The binder covers a mostly β-sheet surface of an adenylate cyclase from Acidilobus, together with the adjoining loops and one side of a helix. It is an antibody Fv, numbered here sequentially along each chain. Its residues are marked VH or VL, and unmarked residues belong to the target.

Target: MDHVEVEVKLRVPCSQLELIANRAIQAGGKVEGPLEEIDVYYQHPCRDLKVSDEALRVRYVNGSPRSITYKGPREAGQFKARREVIVDVGSDPDVLLRQLGFEPAIRVSKARTYIRLGNVELTLDNVEGLGCFVEVESLRGKDEDVSAAIKALDIRGEVVNRTYAELVAELSSGSVRST

Starting Fv: VH: QVQLVQSGAEVKKPGSSVKVSCKASGGTIGNDKIGWVRQAPGQGLEWVGSVLPLLNAANYARKFQGRVTITADKSSNIAYMELTSLRFEDTAVYYCARIPTGSFGSPTSRPSLEMDVWGQGTTVTVSS VL: QSALTQPPSASGSPGQSVTISCTGTYNSIGGFNSVSWYQQHAGKVPKLMIFETSKRPSGVPDRFSGSKSGNTASLTVSGLQAEDEADYYCSSYLFFKRQLVFGGGTKLTVL

The predicted pose of the binder on its target:
Amino acid sequence: MDHVEVEVKLRVPCSQLELIANRAIQAGGKVEGPLEEIDVYYQHPCRDLKVSDEALRVRYVNGSPRSITYKGPREAGQFKARREVIVDVGSDPDVLLRQLGFEPAIRVSKARTYIRLGNVELTLDNVEGLGCFVEVESLRGKDEDVSAAIKALDIRGEVVNRTYAELVAELSSGSVRST
Amino acid sequence: QVQLVQSGAEVKKPGSSVKVSCKASGGTIGNDKIGWVRQAPGQGLEWVGSVLPLLNAANYARKFQGRVTITADKSSNIAYMELTSLRFEDTAVYYCARIPTGSFGSPTSRPSLEMDVWGQGTTVTVSS
Amino acid sequence: QSALTQPPSASGSPGQSVTISCTGTYNSIGGFNSVSWYQQHAGKVPKLMIFETSKRPSGVPDRFSGSKSGNTASLTVSGLQAEDEADYYCSSYLFFKRQLVFGGGTKLTVL
Repeated sequence: MDHVEVEVKLRVPCSQLELIANRAIQAGGKVEGPLEEIDVYYQHPCRDLKVSDEALRVRYVNGSPRSITYKGPREAGQFKARREVIVDVGSDPDVLLRQLGFEPAIRVSKARTYIRLGNVELTLDNVEGLGCFVEVESLRGKDEDVSAAIKALDIRGEVVNRTYAELVAELSSGSVRST
Repeated sequence: QVQLVQSGAEVKKPGSSVKVSCKASGGTIGNDKIGWVRQAPGQGLEWVGSVLPLLNAANYARKFQGRVTITADKSSNIAYMELTSLRFEDTAVYYCARIPTGSFGSPTSRPSLEMDVWGQGTTVTVSS
Repeated sequence: QSALTQPPSASGSPGQSVTISCTGTYNSIGGFNSVSWYQQHAGKVPKLMIFETSKRPSGVPDRFSGSKSGNTASLTVSGLQAEDEADYYCSSYLFFKRQLVFGGGTKLTVL
């Protein structure tokens, strides 16, 4: 699915995930499915996607390949916005990508819960090696939806402008670990 | 029908390591997870960890983090659990078990770690 | 250390019904969690009896049933038979913590 993603990522204490989920459900939020997600990010054979601020990932859900996604460069704004093209898959695309010269570079493993609440979708993540996060995405592509949800749910955390793939890459390079 | 056959019993000294194998026959481990559970004498079941062989992606019980490595070799259809810095309290029977991707024929089922096919167990004894 | 609490023992006479409880929290039982139950005869490997809280694998008799209410999951064995004498363990995946836990086990005795 092609759309403009407007979201914020907040690092939170892992104990807060349960509290935020509870507040969202009490406010009428609908749980759309807790999932185990493993994302494999590929390096393009001829373009440095990190330099161009692009991403190509294959997502595995509960151990099965689900989608391949292109993410375009991040755009200006209060909250992260970037073009996203999603193609559903029924088989593992890894061999196809490798035959075309793409190579797997970064893997992100997470336990993710989705909660749909009004005009936003919340994702509550426990990410292997990184800790816990909440993402708030506007279903309408509007910054005010994100701000309103953060306030209404009393989400307290530090805004993270880095993707999970970037944060995982920093662990491999020996960068200082976040608290 | 998938069967899981584990390597034989091991006697180890404290501070050493053990590596237990779990071979699938009658099917492949490629798309399912393999879990590892131990049971000390007279005690209950305790989760050690699991691996998704497709990606060699492992998840470990917090108690064992830093001492356990769980891997899989899709080409040989074998999963492995290695436990290092062995202690007397690591004496147990170690089981591998299949965790089906999706719940019993439903790809839309919620994530869980139900273990439907069990290996015969491998006794690891840690003694001086 | 177990996040799931089971009674250490339960008993019943042949033909009766016995219910084994497994108590946790919202995030271990009461919420989105799928609860599994395992039977283990002495000296044998565990066997999956209930998955997804109330479903039976093929080959498990319908006299075994599972349910949950609030933060407590229950395994009910009706029409108790001598062969049901075994240890029973509940299990749940703590999704937010990415940890699988077992209850301490319940020894079921058939009188």

At the start, VH L54 and L55 lay against Y60, and VH K33 formed a salt bridge with E36. CDR-H3 and CDR-L3 converged on P34, while CDR-L1 reached E18 in the helix. All structures here were computed, and each change was judged by a model's assessment of the interface, with nothing measured.

## Design 1: VH L55H

VH L55H reduced predicted binding. The leucine, in CDR-H2, had rested against I38 and Y60, with its backbone hydrogen-bonded to R107. With histidine the model could not place the binder reliably, perhaps because a polar ring suits this hydrophobic patch poorly. The starting Fv remained the running best.

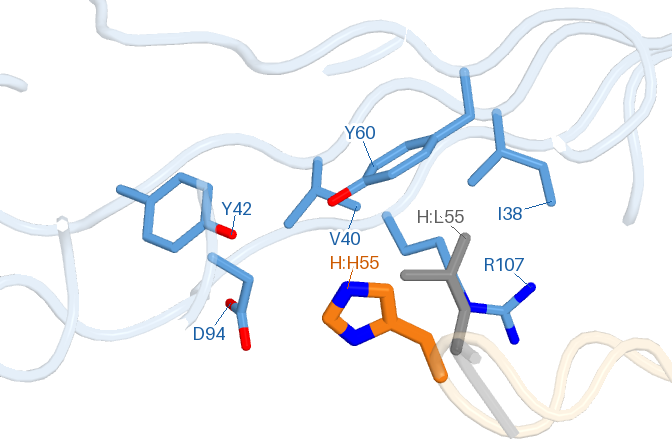
VH L55H near the target's I38, Y60 and R107, with the old side chain in gray, the new in orange and target residues in blue. These views use one predicted model apiece and draw its polar contacts as dashes; the text goes by what most predictions agree on, which may be fewer bonds.

## Design 2: VL F96L

The calculation disfavored VL F96L, and it was dropped. In CDR-L3, the phenylalanine had bridged L17 and A21 of the helix and L124 of the sheet, its backbone bonding to N126. The variant's placement was uncertain. Leucine is also hydrophobic, so the likely deficit was the ring's reach and breadth.

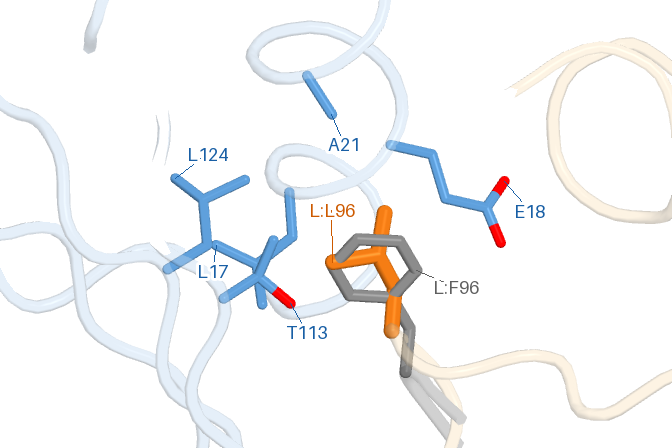
VL F96L with the target's L17, A21 and L124.

## Design 3: VH F104P

With VH F104P, predicted affinity was much higher, giving a new running best. This CDR-H3 phenylalanine had made no consistent contact, and the proline only grazed S64, P65 and G90. Such light contact hardly explains the gain. Proline may have restrained the long loop in a useful conformation.

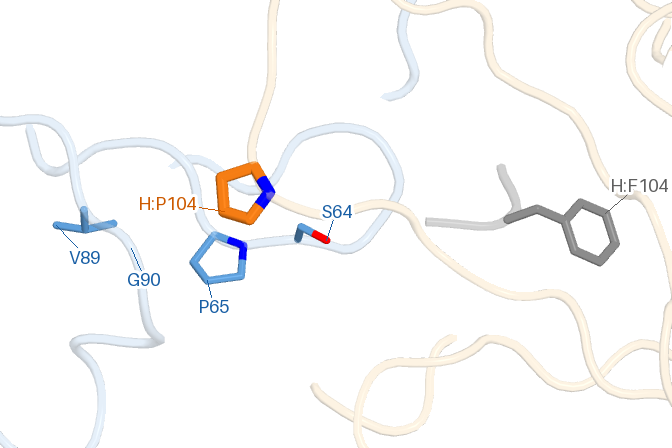
VH F104P near the target's S64, P65 and G90, with the old binder superimposed on the new pose.

## Design 4: VH P111Y

VH P111Y improved predicted binding and was carried forward. The proline had lain against P34, L35 and E36. Tyrosine retained L35 and E36, reached N62 and made a main-chain hydrogen bond with P34. Replacing proline frees an amide NH and loosens the backbone, either of which could permit that pairing. Elsewhere, VL Y26 met N22.

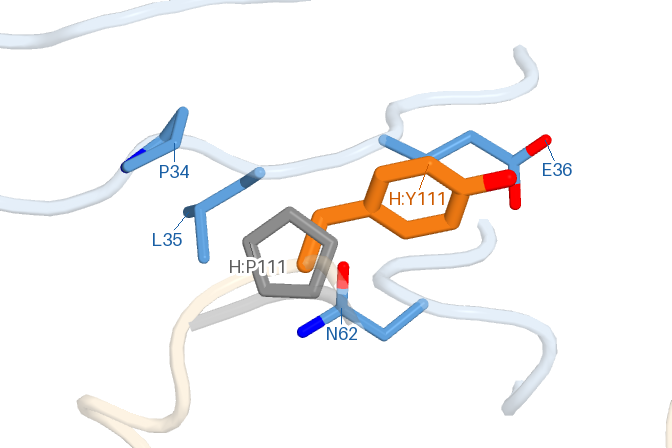
VH P111Y with the target's P34, L35, E36 and N62.

## Design 5: VH S109F

VH S109F was predicted to destabilize the complex severely, so the running best stood. The serine's backbone had hydrogen-bonded to N62, whereas the variant could not be docked with confidence. A rigid, nonpolar ring may be hard to accommodate beside this polar target loop.

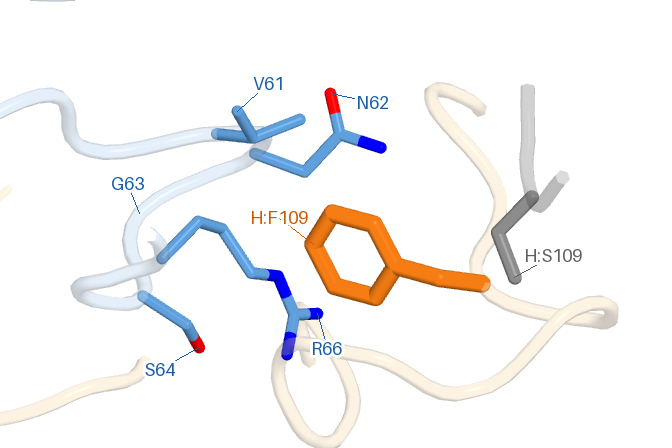
VH S109F superimposed on the earlier pose, near the target's N62, G63 and S64.

## Design 6: VH Y111L

Predicted binding was essentially unchanged by VH Y111L, and tyrosine stayed. Leucine gave up L35 and N62 but preserved the E36 contact and the main-chain bond to P34. This suggests that the backbone pairing mattered more than the aromatic ring.

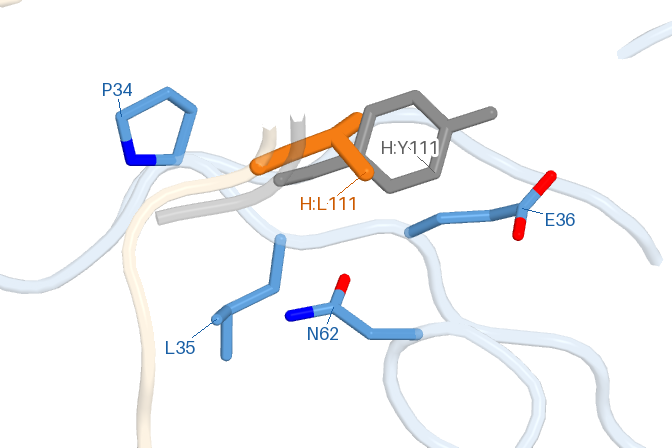
VH Y111L with the target's P34, L35, E36 and N62.

## Design 7: VH L54I/A57K/S109F

The predicted effect of VH L54I/A57K/S109F was strongly negative, and none of it was kept. Previously VH L54 had touched Y60, VH A57 had brushed I38 and R107, and VH S109 had bonded to N62. No dependable binding geometry emerged. Lysine near R107 might be repelled, but VH S109F had been very damaging alone, so the other changes cannot be judged.

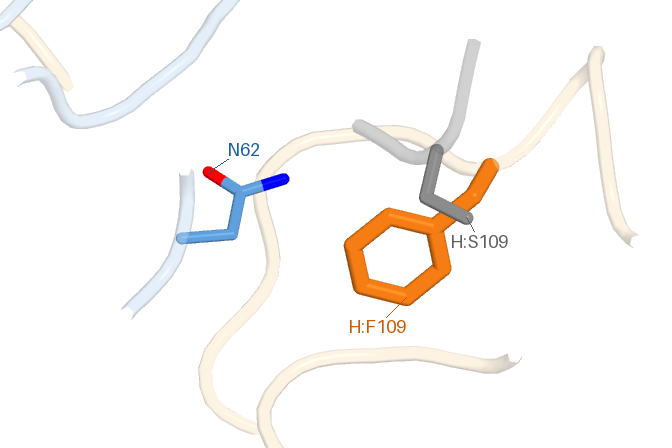
VH S109F superimposed on the earlier pose, beside the target's N62.

## Design 8: VL S34L

VL S34L lowered predicted affinity and was set aside. Neither side chain at this CDR-L1 position consistently touched the target, although nearby VL F32 gained contact with P34. The contacts leave the loss unexplained.

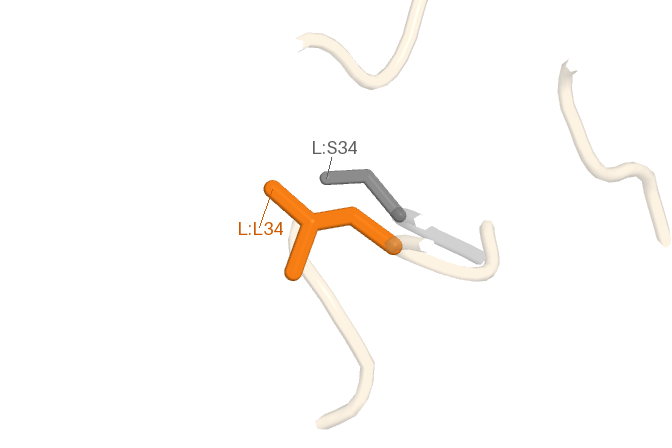
VL S34L, with no target residue close enough to show.

## Design 9: VH G102Y, VL F95Y/K97T

Together, VH G102Y and VL F95Y/K97T were favored by the calculation and became the running best. VH Y102 only skimmed S64, to which the glycine backbone had bonded. VL Y95 kept P34 but lost T113, and VL T97, like the lysine, hardly reached N126. Meanwhile VH A57 settled against R107, and VL Y26 moved from N22 to E18. These contacts offer no clear explanation, and no single change can take the credit.

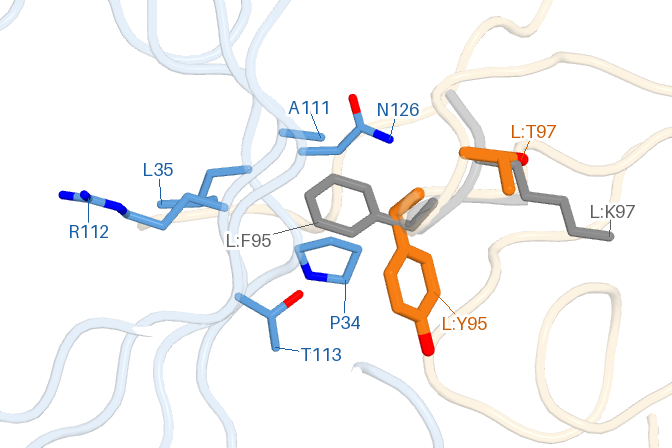
VL F95Y/K97T near the target's P34, T113 and N126.

## Design 10: VH L55P/Y111R, VL F32M

Combining VH L55P/Y111R with VL F32M sharply reduced predicted binding, leaving the running best in place. VH P55 maintained the leucine's contacts, and VL M32 still met I25 and V31. VH R111, however, touched only P34, losing the tyrosine's main-chain bond there, its hydrogen bond to E36 and its packing against L35 and N62.

The binder shifted, and new interactions, including a salt bridge from VL R98 to E36, did not compensate. The lost backbone pairing is a plausible cause, though it was not isolated.

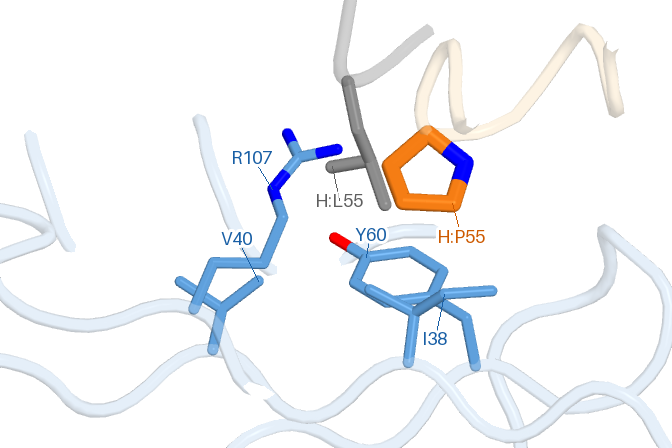
VH L55P with the target's I38, V40, Y60 and R107.

## Design 11: VH S109R/R110N, VL T97Y

VH S109R/R110N with VL T97Y was predicted to stabilize the complex, and all three were adopted. VH R109 preserved the backbone bond to N62, so a large residue could fit here, perhaps because it was flexible and polar. VH N110 kept the arginine's contact with P34 and added a hydrogen bond to the G33 backbone. VL Y97 reached C14, which threonine had not.

Elsewhere, VH L55 gained V40, VH P104 closed on G90, and VH T108 hydrogen-bonded to R66. The benefit may have been spread across these contacts.

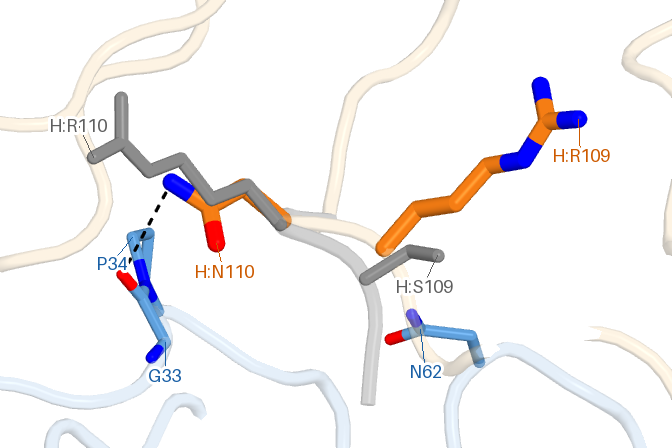
VH S109R/R110N with the target's G33, P34 and N62.

## Design 12: VH S106T

VH S106T was about neutral in the calculation and was not retained. Serine had no stable partner and threonine only grazed R66, so the extra methyl apparently had little to do.

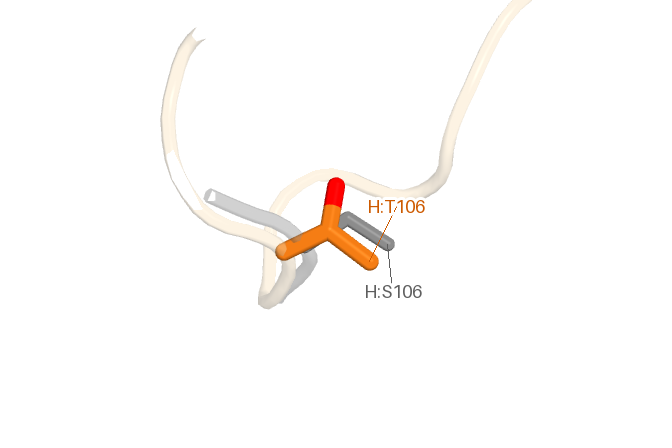
VH S106T, with no target residue near enough to draw.

## Design 13: VL Y95I

Predicted affinity was far lower with VL Y95I, which was discarded. Tyrosine had lain against P34. Isoleucine touched L35 and A111 as well, but with the binder in a different orientation. A flat ring against the proline, whether phenylalanine or tyrosine, probably helped seat the Fv in a way that a branched aliphatic group could not.

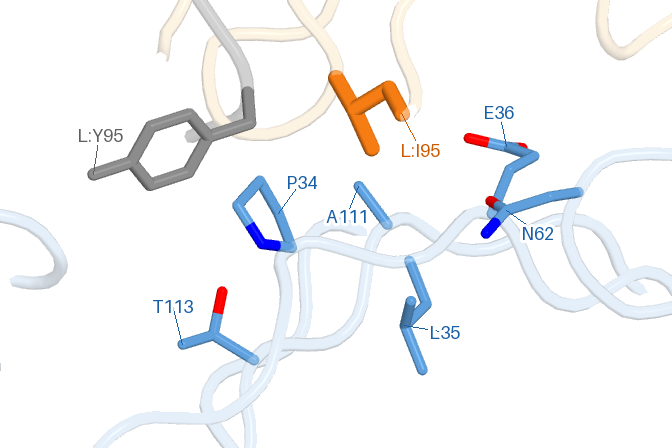
VL Y95I near the target's P34, L35 and A111.

## Design 14: VH L55A/Y102S/R109N

The calculation strongly disfavored VH L55A/Y102S/R109N, and the running best was retained. VH A55 held Y60 but lost I38, V40 and the backbone bond to R107. VH S102 bonded through its backbone to S64, as the tyrosine by now did, while VH N109 exchanged N62 for main-chain pairing with G33. VH T108 also let go of L35 and R66. An underfilled hydrophobic patch and a rearranged CDR-H3 could both have contributed.

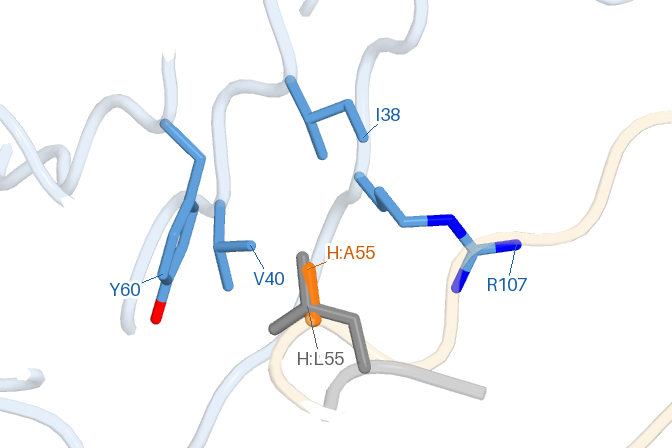
VH L55A with the target's I38, V40, Y60 and R107.

## What the target wants

Design 11 was the best overall, with a confidently modelled interface and much better predicted binding than the start. It carried VH G102Y/F104P/S109R/R110N/P111Y and VL F95Y/K97Y.

Final Fv: VH: QVQLVQSGAEVKKPGSSVKVSCKASGGTIGNDKIGWVRQAPGQGLEWVGSVLPLLNAANYARKFQGRVTITADKSSNIAYMELTSLRFEDTAVYYCARIPTYSPGSPTRNYSLEMDVWGQGTTVTVSS VL: QSALTQPPSASGSPGQSVTISCTGTYNSIGGFNSVSWYQQHAGKVPKLMIFETSKRPSGVPDRFSGSKSGNTASLTVSGLQAEDEADYYCSSYLYFYRQLVFGGGTKLTVL

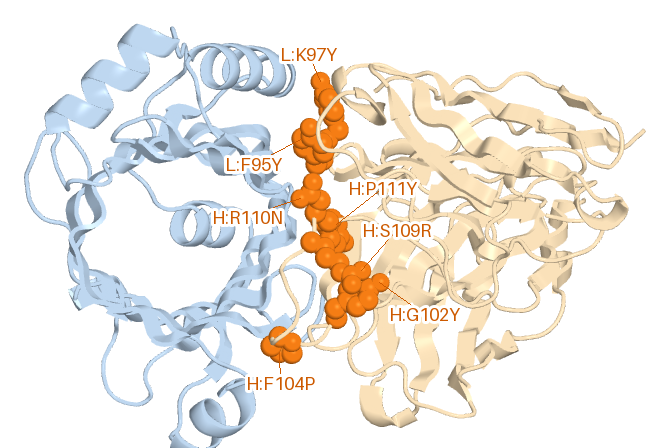
The final complex, with the target in pale blue, the binder in pale orange and side chains that differ from the start as orange spheres.

The predictions favor leucine at VH 55 against I38, V40 and Y60, an aromatic ring at VL 95 against P34, and phenylalanine at VL 96 between helix and sheet. In CDR-H3 they favor proline at VH 104, serine or arginine at VH 109 with its backbone bonded to N62, and tyrosine or leucine at VH 111, pairing with the P34 backbone. VH Y102, VH N110 and VL Y97 were favored only in combinations. The VH K33 salt bridge to E36 and the VL N27 hydrogen bond to E18 were present at both start and finish, but went untested.

The calculations argue against histidine at VH 55, phenylalanine at VH 109, aliphatic replacements for the rings at VL 95 and 96, and leucine at VL 34, even though that position made no steady contact with the target.